# Nanobody variants against a Cloacimonas phosphatase-domain protein

The target is a phosphotyrosine protein phosphatase I domain-containing protein from Candidatus Cloacimonas sp.

Target sequence: MKKVLIICTGNSCRSIMAEAIINHFLKKQWQAFSAGTHPSHVHPYAIKALQELGTEVQGLRSKSISEFWDSEDLDLVVTVCDSAKENCPIFHKPIPRVHMSFEDPVRYGALDFEEAMQGFRKVRADIVARLLPMLQAYEH

Starting nanobody: EVQLVESGGGLVQAGGSLGLSCSASGLTSSILQTGWYRQAPGKQREFVARIFLDGDTDYADTVKGRFTISRDNAKNTVYLQMNSLKPEDTAVYYCSSLSFFADHYWGQGTLVTVSS

Modelled complex:
Amino acid sequence: MKKVLIICTGNSCRSIMAEAIINHFLKKQWQAFSAGTHPSHVHPYAIKALQELGTEVQGLRSKSISEFWDSEDLDLVVTVCDSAKENCPIFHKPIPRVHMSFEDPVRYGALDFEEAMQGFRKVRADIVARLLPMLQAYEH
Amino acid sequence: EVQLVESGGGLVQAGGSLGLSCSASGLTSSILQTGWYRQAPGKQREFVARIFLDGDTDYADTVKGRFTISRDNAKNTVYLQMNSLKPEDTAVYYCSSLSFFADHYWGQGTLVTVSS
């Protein structure tokens, strides 16, 4: 089983959804973690979008990259926003890095609930469509 | 849209075996998982088995060790091999898939009858 760390700025939406989706649909191959360069808290609409897929959401929290600074067994790091790509530090152990940018769903958070959820669902679907195939094919 | 068609249901004696198939068509690249559910007369529909995108599997406790779910990606077909069948396994068996968009697709079901 390989370990991947998904990094965005706040660790509130994109990286949280990616962590949960990978751990649910690719758990035979991958164990996923997520972190932020400037962590905040998990967005409630990200939680609702994950629940629609039947994904386990218990225990999800926003975390700093510093929790993974000394990790010795990460196999891959994925940055999912341009700010995280620029601000992701060098880990103590050299770890392969991939950048795969996704739209920030927070821009939809000010809309009414139904419109906002359509935006979060769009980003969730993009994560599933692009990130999961890359991980499935990784070193296979 | 995804369309699911089950086949393989029928009458079998207790202790026997039966294989079910679920053939998927349409937008099959959107499928995240496929599973089998069953509904016995007078009971709620219950989970039986599922296969995830990475090939990992999950089973209801009542069928563990007797049933095996598998997938042939080239044929877009998911199988349920049922061994050591019991009268309690009598039900309509439904194939279901979950898509990227959190849509659930269902087949029309296939009847399995296990006689004593």
């Amino acid at each position: 089983m390989k370990k991947v760390l998904i990094i965005c700025t706040g660790n509130s939406c994109r990286s949280i959804m990616a962590e949960a989706i990978i751990n649910h649909f690719l758990k035979k191959q991958w164990q996923a973690f997520s972190a932020g360069t400037h962590p905040s808290h998990v967005h409630p609409y990200a939680i609702k979008a994950l629940q629609e897929l039947g994904t386990e959401v218990q225990g999800l929290r926003s975390k700093s990259i510093s929790e993974f600074w000394d990790s010795e067994d990460l196999d891959l790091v994925v940055t999912v926003c341009d700010s995280a790509k620029e601000n992701c530090p060098i880990f103590h152990k050299p770890i392969p890095r991939v950048h795969m940018s996704f739209e920030d769903p927070v821009r939809y958070g000010a809309l009414d609930f139904e419109e906002a959820m359509q935006g979060f669902r769009k980003v969730r679907a993009d994560i599933v469509a692009r990130l999961l195939p890359m991980l499935q094919a990784y070193e296979h | 849209e995804v369309q699911l068609v089950e086949s393989g249901g029928g009458l079998v004696q207790a202790g026997g075996s039966l294989g079910l198939s679920c053939s998927a068509s349409g937008l099959t690249s959107s499928i995240l998982q496929t599973g089998w559910y069953r509904q016995a007369p007078g009971k709620q529909r219950e989970f039986v088995a599922r296969i995830f995108l990475d090939g990992d599997t999950d089973y209801a406790d009542t069928v563990k060790g007797r049933f095996t779910i598998s997938r042939d990606n080239a044929k877009n077909t998911v199988y349920l091999q049922m061994n050591s069948l019991k009268p309690e396994d009598t039900a309509v068996y439904y194939c279901s898939s979950l898509s990227f968009f959190a849509d659930h697709y269902w087949g029309q079901g296939t009847l399995v009858t296990v006689s004593s």

The site spans target residues 24–29, which run from helix into loop, and helical residues 52–53 and 124–136. The nanobody approaches it with Leu32 in CDR1, Phe52, Leu53, Asp54 and Asp56 in CDR2, and Leu98, Phe100, Phe101 and Ala102 in CDR3. Numbering is sequential, not by an antibody scheme.

All structures and effects here come from computation, not experiment. Each variant modifies the reference, the best design so far, initially the starting nanobody.

## D54Q/F100D

Problem: What follows from moving an acidic side chain from CDR2 to CDR3?

Solution: Predicted binding is much weaker, and no reliable pose emerges. Asp54 hydrogen-bonds to the backbone of target Lys27 and Lys28, while Phe100 covers target Val128 and Ala129. Losing those bonds or placing charge on that nonpolar patch could each be responsible.

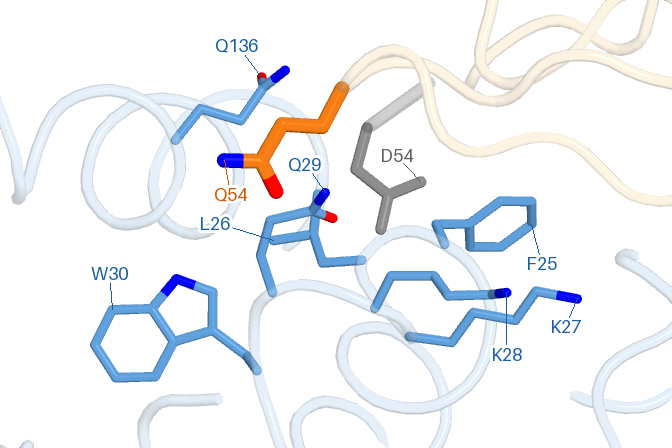
D54Q near target Phe25 through Gln29, with the old side chain gray, the new one orange and target residues blue. Dashes in these pictures mark polar contacts in a single prediction; some don't hold up in repeat predictions, and the text doesn't count them.

## F52L/F100L

Problem: How does leucine compare with these CDR2 and CDR3 rings?

Solution: Predicted affinity is essentially unchanged, so the reference stays. Leu52 only grazes target His24 and Lys27, where phenylalanine rests. Leu100 trades target Ala129 for Ala125 and keeps Val128. A new salt bridge from nanobody Asp58 to target Lys27 may offset lost packing.

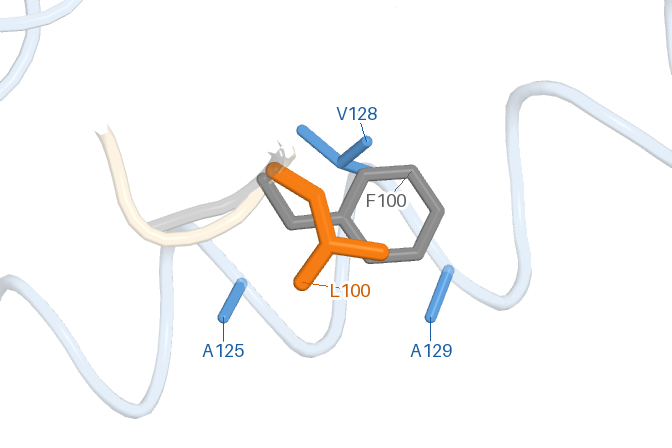
F100L beside target Ala125, Val128 and Ala129.

## L53D/D56Y

Problem: What happens when CDR2 gains an aspartate and exchanges another for tyrosine?

Solution: The variant underperforms badly in silico and finds no dependable pose. Nanobody Leu53 lies against target Leu26, Leu132 and Gln136, where burying charge is probably costly. Asp56's salt bridge to target Lys27 is also forfeited.

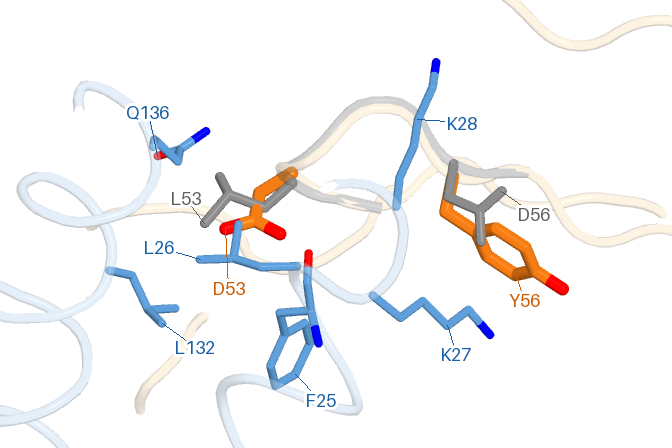
L53D/D56Y laid onto the earlier pose, near target Leu26, Lys27 and Leu132.

## S30T/D56G

Problem: What comes of adding a methyl in CDR1 and removing a side chain in CDR2?

Solution: Predicted affinity rises, making this the reference. Position 30 has no steady contact either way, and Gly56 gives up the salt bridge to target Lys27. However, Phe52 now reaches target Phe25, and Asp54 bonds to the target's Gln29 backbone. Glycine may let CDR2 settle better, though neither change is isolated.

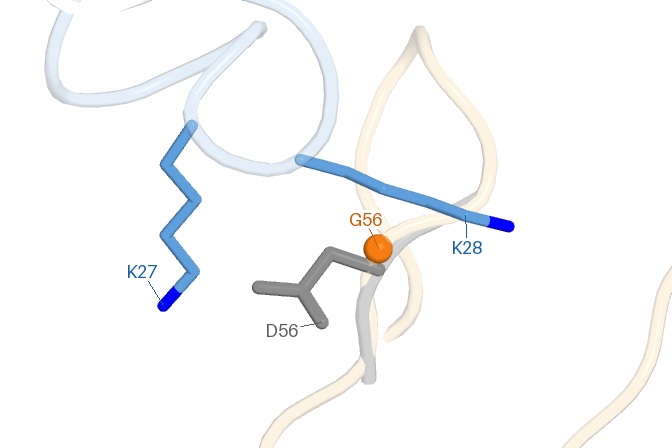
D56G beside target Lys27 and Lys28.

## L53I/F100M

Problem: How do these hydrophobic exchanges in CDR2 and CDR3 fare?

Solution: The variant is predicted to bind more tightly and becomes the reference. Ile53 loses target Leu132 but retains Leu26 and its backbone hydrogen bond to Gln136. Flexible Met100 covers target Val128 and Ala129, as phenylalanine does. A new hydrogen bond from nanobody Gln33 to target His24 may contribute.

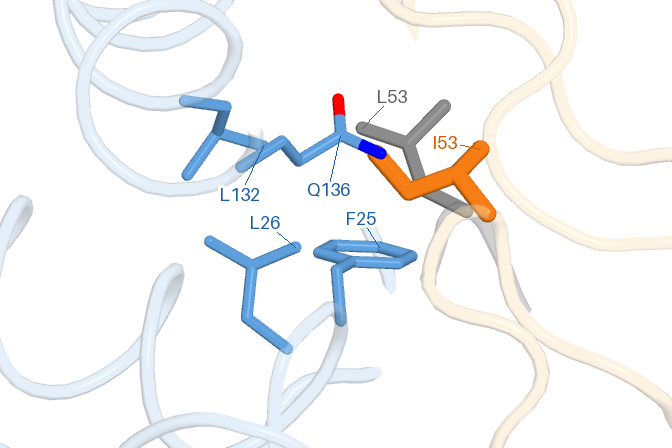
L53I among target Leu26, Leu132 and Gln136.

## L32I/G56S

Problem: What do an isomer swap in CDR1 and a serine in CDR2 do?

Solution: The pair is computed to be highly unfavorable. Ile32 keeps target Phe25 but loses Val128, perhaps because its earlier branching fits poorly. Ser56 lies against target Lys27 and Lys28, while the hydrogen bonds to target His24 and Gln29 disappear. Either change could be responsible.

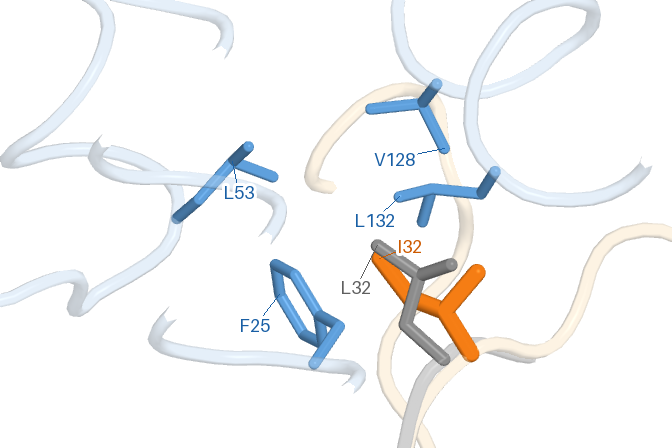
L32I near target Phe25 and Val128.

## L32W/F52Y

Problem: What is the effect of larger side chains in CDR1 and CDR2?

Solution: Predicted affinity falls sharply, with no trustworthy pose. Tryptophan may overfill Leu32's place against target Phe25 and Val128. Tyrosine adds only a hydroxyl to the ring beside target His24, Phe25 and Lys27, but this variant cannot separate the effects.

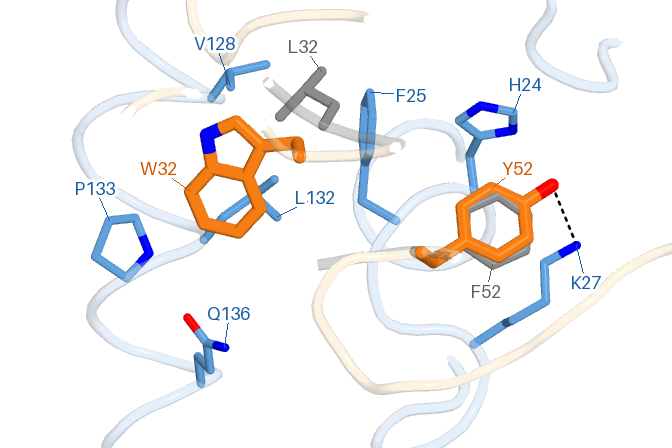
L32W/F52Y near target His24, Phe25, Lys27 and Val128.

## I53L/F101W

Problem: What results from restoring CDR2's leucine while enlarging a CDR3 ring?

Solution: Predicted binding holds level, and the reference stands. Nanobody Leu53 regains target Leu132, and Asp54 recovers a backbone hydrogen bond with target Phe25. Trp101 merely brushes target Ala125, on which Phe101 rests. The effects may cancel.

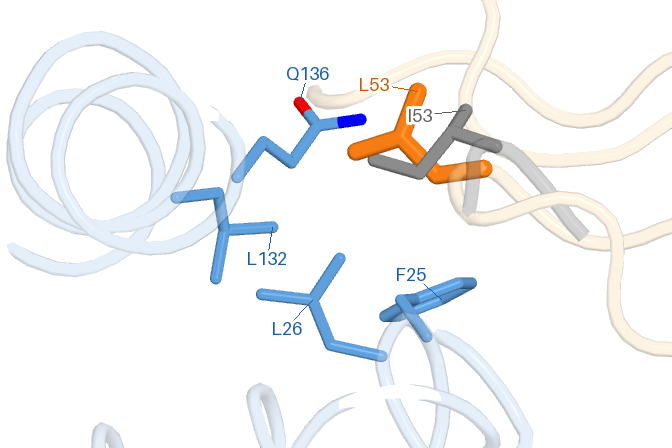
I53L among target Leu26, Leu132 and Gln136.

## L98T/S99I

Problem: How does shifting hydrophobic bulk one position along CDR3 play out?

Solution: The variant is predicted to bind more weakly. Leu98 sits against target Phe25 and Leu53, whereas shorter, polar Thr98 only skims the latter. Ile99 engages no more than serine does, so the lost packing probably goes unreplaced.

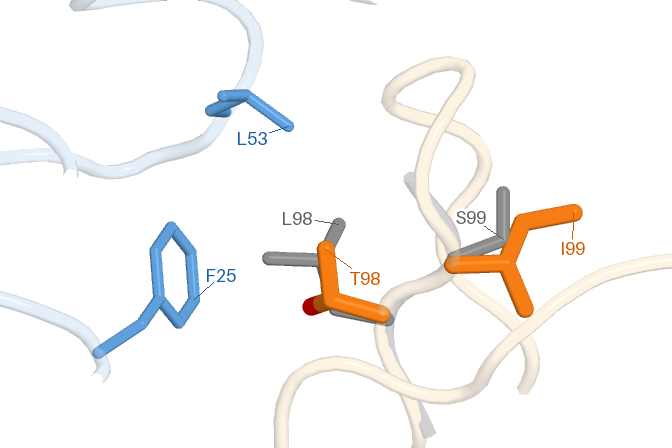
L98T/S99I beside target Phe25 and Leu53.

## F52Y

Problem: What does this CDR2 hydroxyl do alone?

Solution: It is computed to be favorable and joins the reference. Tyr52 stays against target Phe25 and Lys27, loses His24 in this model and shows no new hydrogen bond, so contacts do not explain the gain. The result points to tryptophan as the liability in L32W/F52Y.

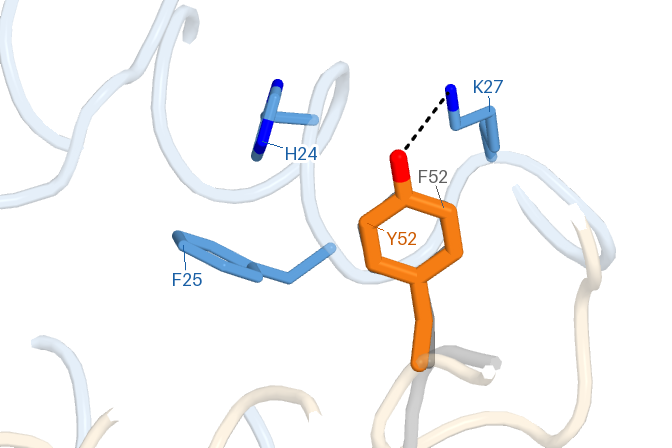
F52Y beside target His24, Phe25 and Lys27.

## G56Y/M100P

Problem: How does the nanobody respond to tyrosine in CDR2 and proline in CDR3?

Solution: Predicted binding is weaker. Met100 spans target Ala125, Val128 and Ala129, but Pro100 meets Arg130 instead. Tyr56 hydrogen-bonds to target Glu52 and Arg121, and Asp58 loses its salt bridge to target Lys27. The nanobody appears displaced, possibly because proline constrains CDR3.

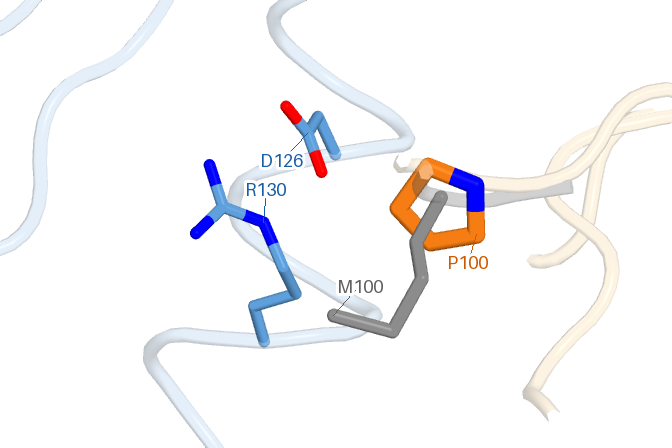
M100P near target Asp126 and Arg130, with the old binder laid onto the new pose.

## D54Q/G56Y

Problem: What if both larger residues go into CDR2?

Solution: The variant underperforms in silico. Gln54 keeps Asp54's hydrogen bond to the target's Lys27 backbone but loses the one to Lys28. Tyr56 leans on both lysines without apparently compensating. This turn may favor compact residues.

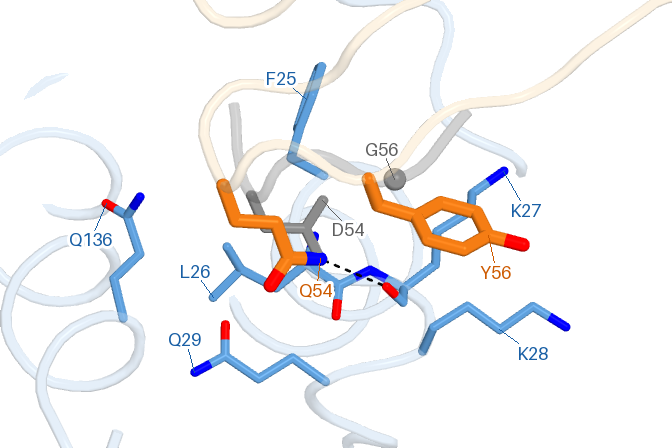
D54Q/G56Y beside target Leu26, Lys27 and Lys28.

## Y52F/A102I

Problem: What comes of removing CDR2's hydroxyl and enlarging CDR3's alanine?

Solution: Predicted affinity falls. Phe52 regains target His24 but undoes a favorable change. Ile102 leaves target Glu52 for Leu53 and Val128, while Leu98 loses target Leu53, and Met100 and Phe101 lose target Ala125. The added bulk may pry CDR3 away.

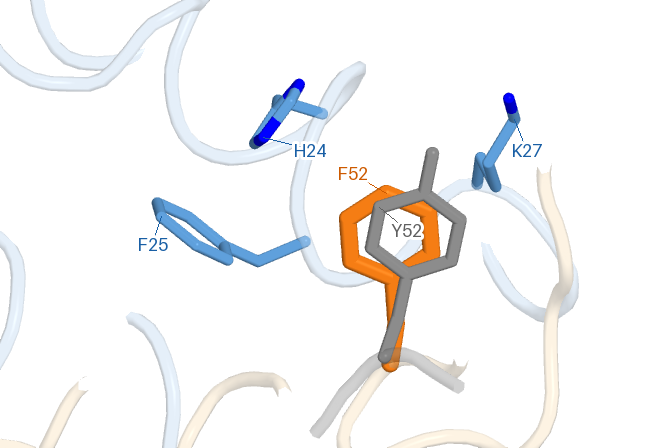
Y52F beside target His24, Phe25 and Lys27.

## D54G/F101Y

Problem: How does glycine in CDR2 combine with tyrosine in CDR3?

Solution: The variant outperforms the reference in silico and replaces it. Gly54 gives up aspartate's bonds to target Lys27 and Lys28 but forms a backbone-to-backbone hydrogen bond with target Phe25. Tyr101 stays on target Ala125. Glycine's flexibility may ease the fit, though neither change is tested alone.

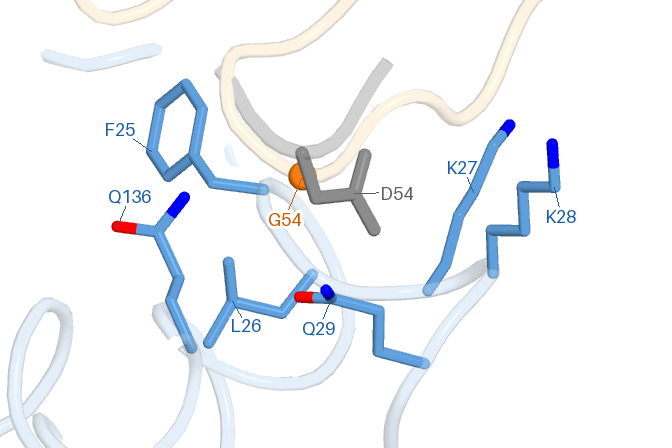
D54G beside target Phe25, Lys27 and Lys28.

## Y52E/M100I

Problem: What do an acid in CDR2 and a branched chain in CDR3 bring?

Solution: Predicted binding is far weaker. In the reference, Tyr52 covers target His24, Phe25 and Lys27; glutamate keeps only Phe25. Ile100 retains target Val128 but loses Ala125 and Ala129. Both losses plausibly matter.

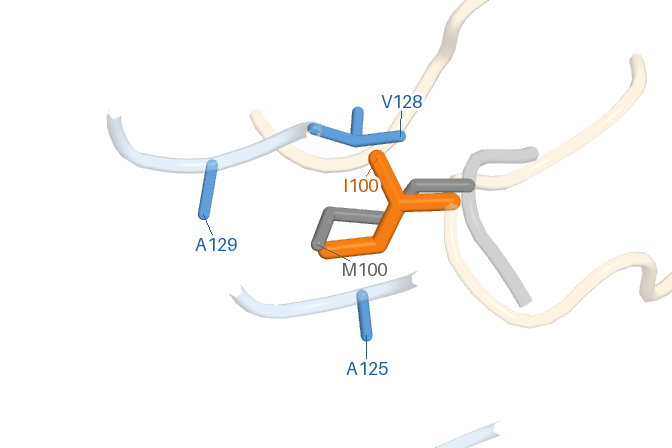
M100I beside target Ala125, Val128 and Ala129.

## L32Y/D58E

Problem: What follows from a ring in CDR1 and a longer acid in CDR2?

Solution: The variant is predicted to bind much more weakly, in a different pose. Leu32 nestles against target Phe25, Leu53 and Val128, whereas Tyr32 lands on target His41 through Pro44. Glu58 meets target Tyr108 instead of Lys27. The ring may not fit the original site.

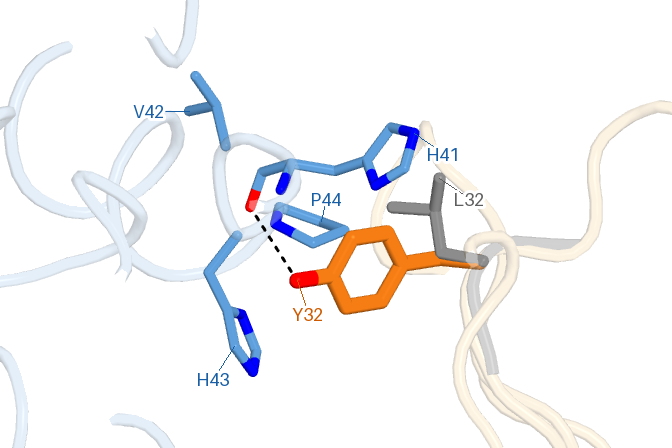
L32Y near target His41 through Pro44, with the old binder laid onto the new pose.

## L32V/S99R

Problem: How does a shorter CDR1 residue fare alongside arginine in CDR3?

Solution: Predicted affinity falls steeply. Neither new residue holds a steady contact, and Leu98 loses target Phe25. Valine may be too short to reach the hydrophobic patch, though arginine could also disrupt it.

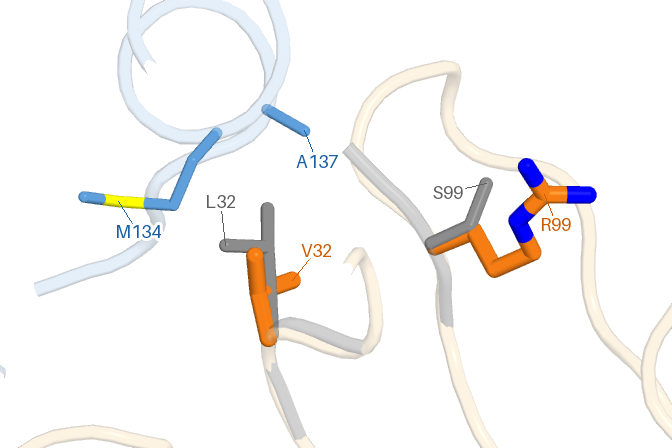
L32V/S99R near target Met134 and Ala137, with the old binder laid onto the new pose.

## What this target wants

The best design carries S30T/F52Y/L53I/D54G/D56G/F100M/F101Y. It has a confidently modelled interface and is predicted to bind far more tightly than the starting nanobody.

Final sequence: EVQLVESGGGLVQAGGSLGLSCSASGLTSTILQTGWYRQAPGKQREFVARIYIGGGTDYADTVKGRFTISRDNAKNTVYLQMNSLKPEDTAVYYCSSLSMYADHYWGQGTLVTVSS

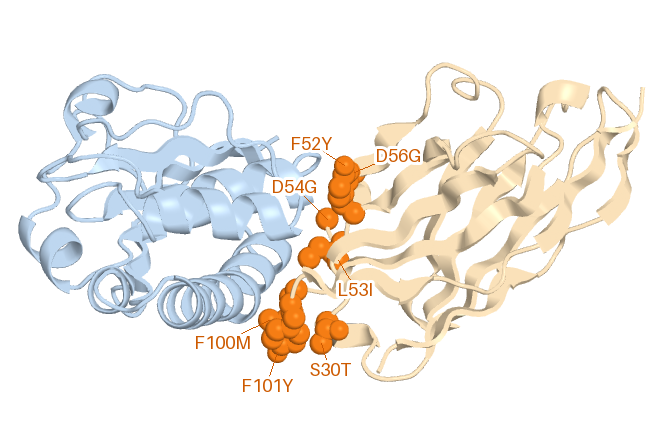
The final complex, with the target pale blue, the nanobody pale orange and changed side chains as orange spheres.

The predictions favor leucines at nanobody positions 32 and 98, against target Phe25 and Leu53. Every variant replacing either underperforms, although each carries a second change.

In CDR2, they favor Tyr52 over target residues His24, Phe25 and Lys27, and isoleucine or leucine at 53, whose backbone bonds to target Gln136. Glycine suits 54 and 56, and Asp58 pairs with target Lys27.

In CDR3, they favor Met100 across target Ala125, Val128 and Ala129, with phenylalanine or leucine also tolerated, followed by an aromatic residue at 101 and a small one at 102.

With the same caution about paired changes, the predictions argue against acids at nanobody positions 52, 53 and 100, proline or isoleucine at 100, and bulk at 54, 56 and 102.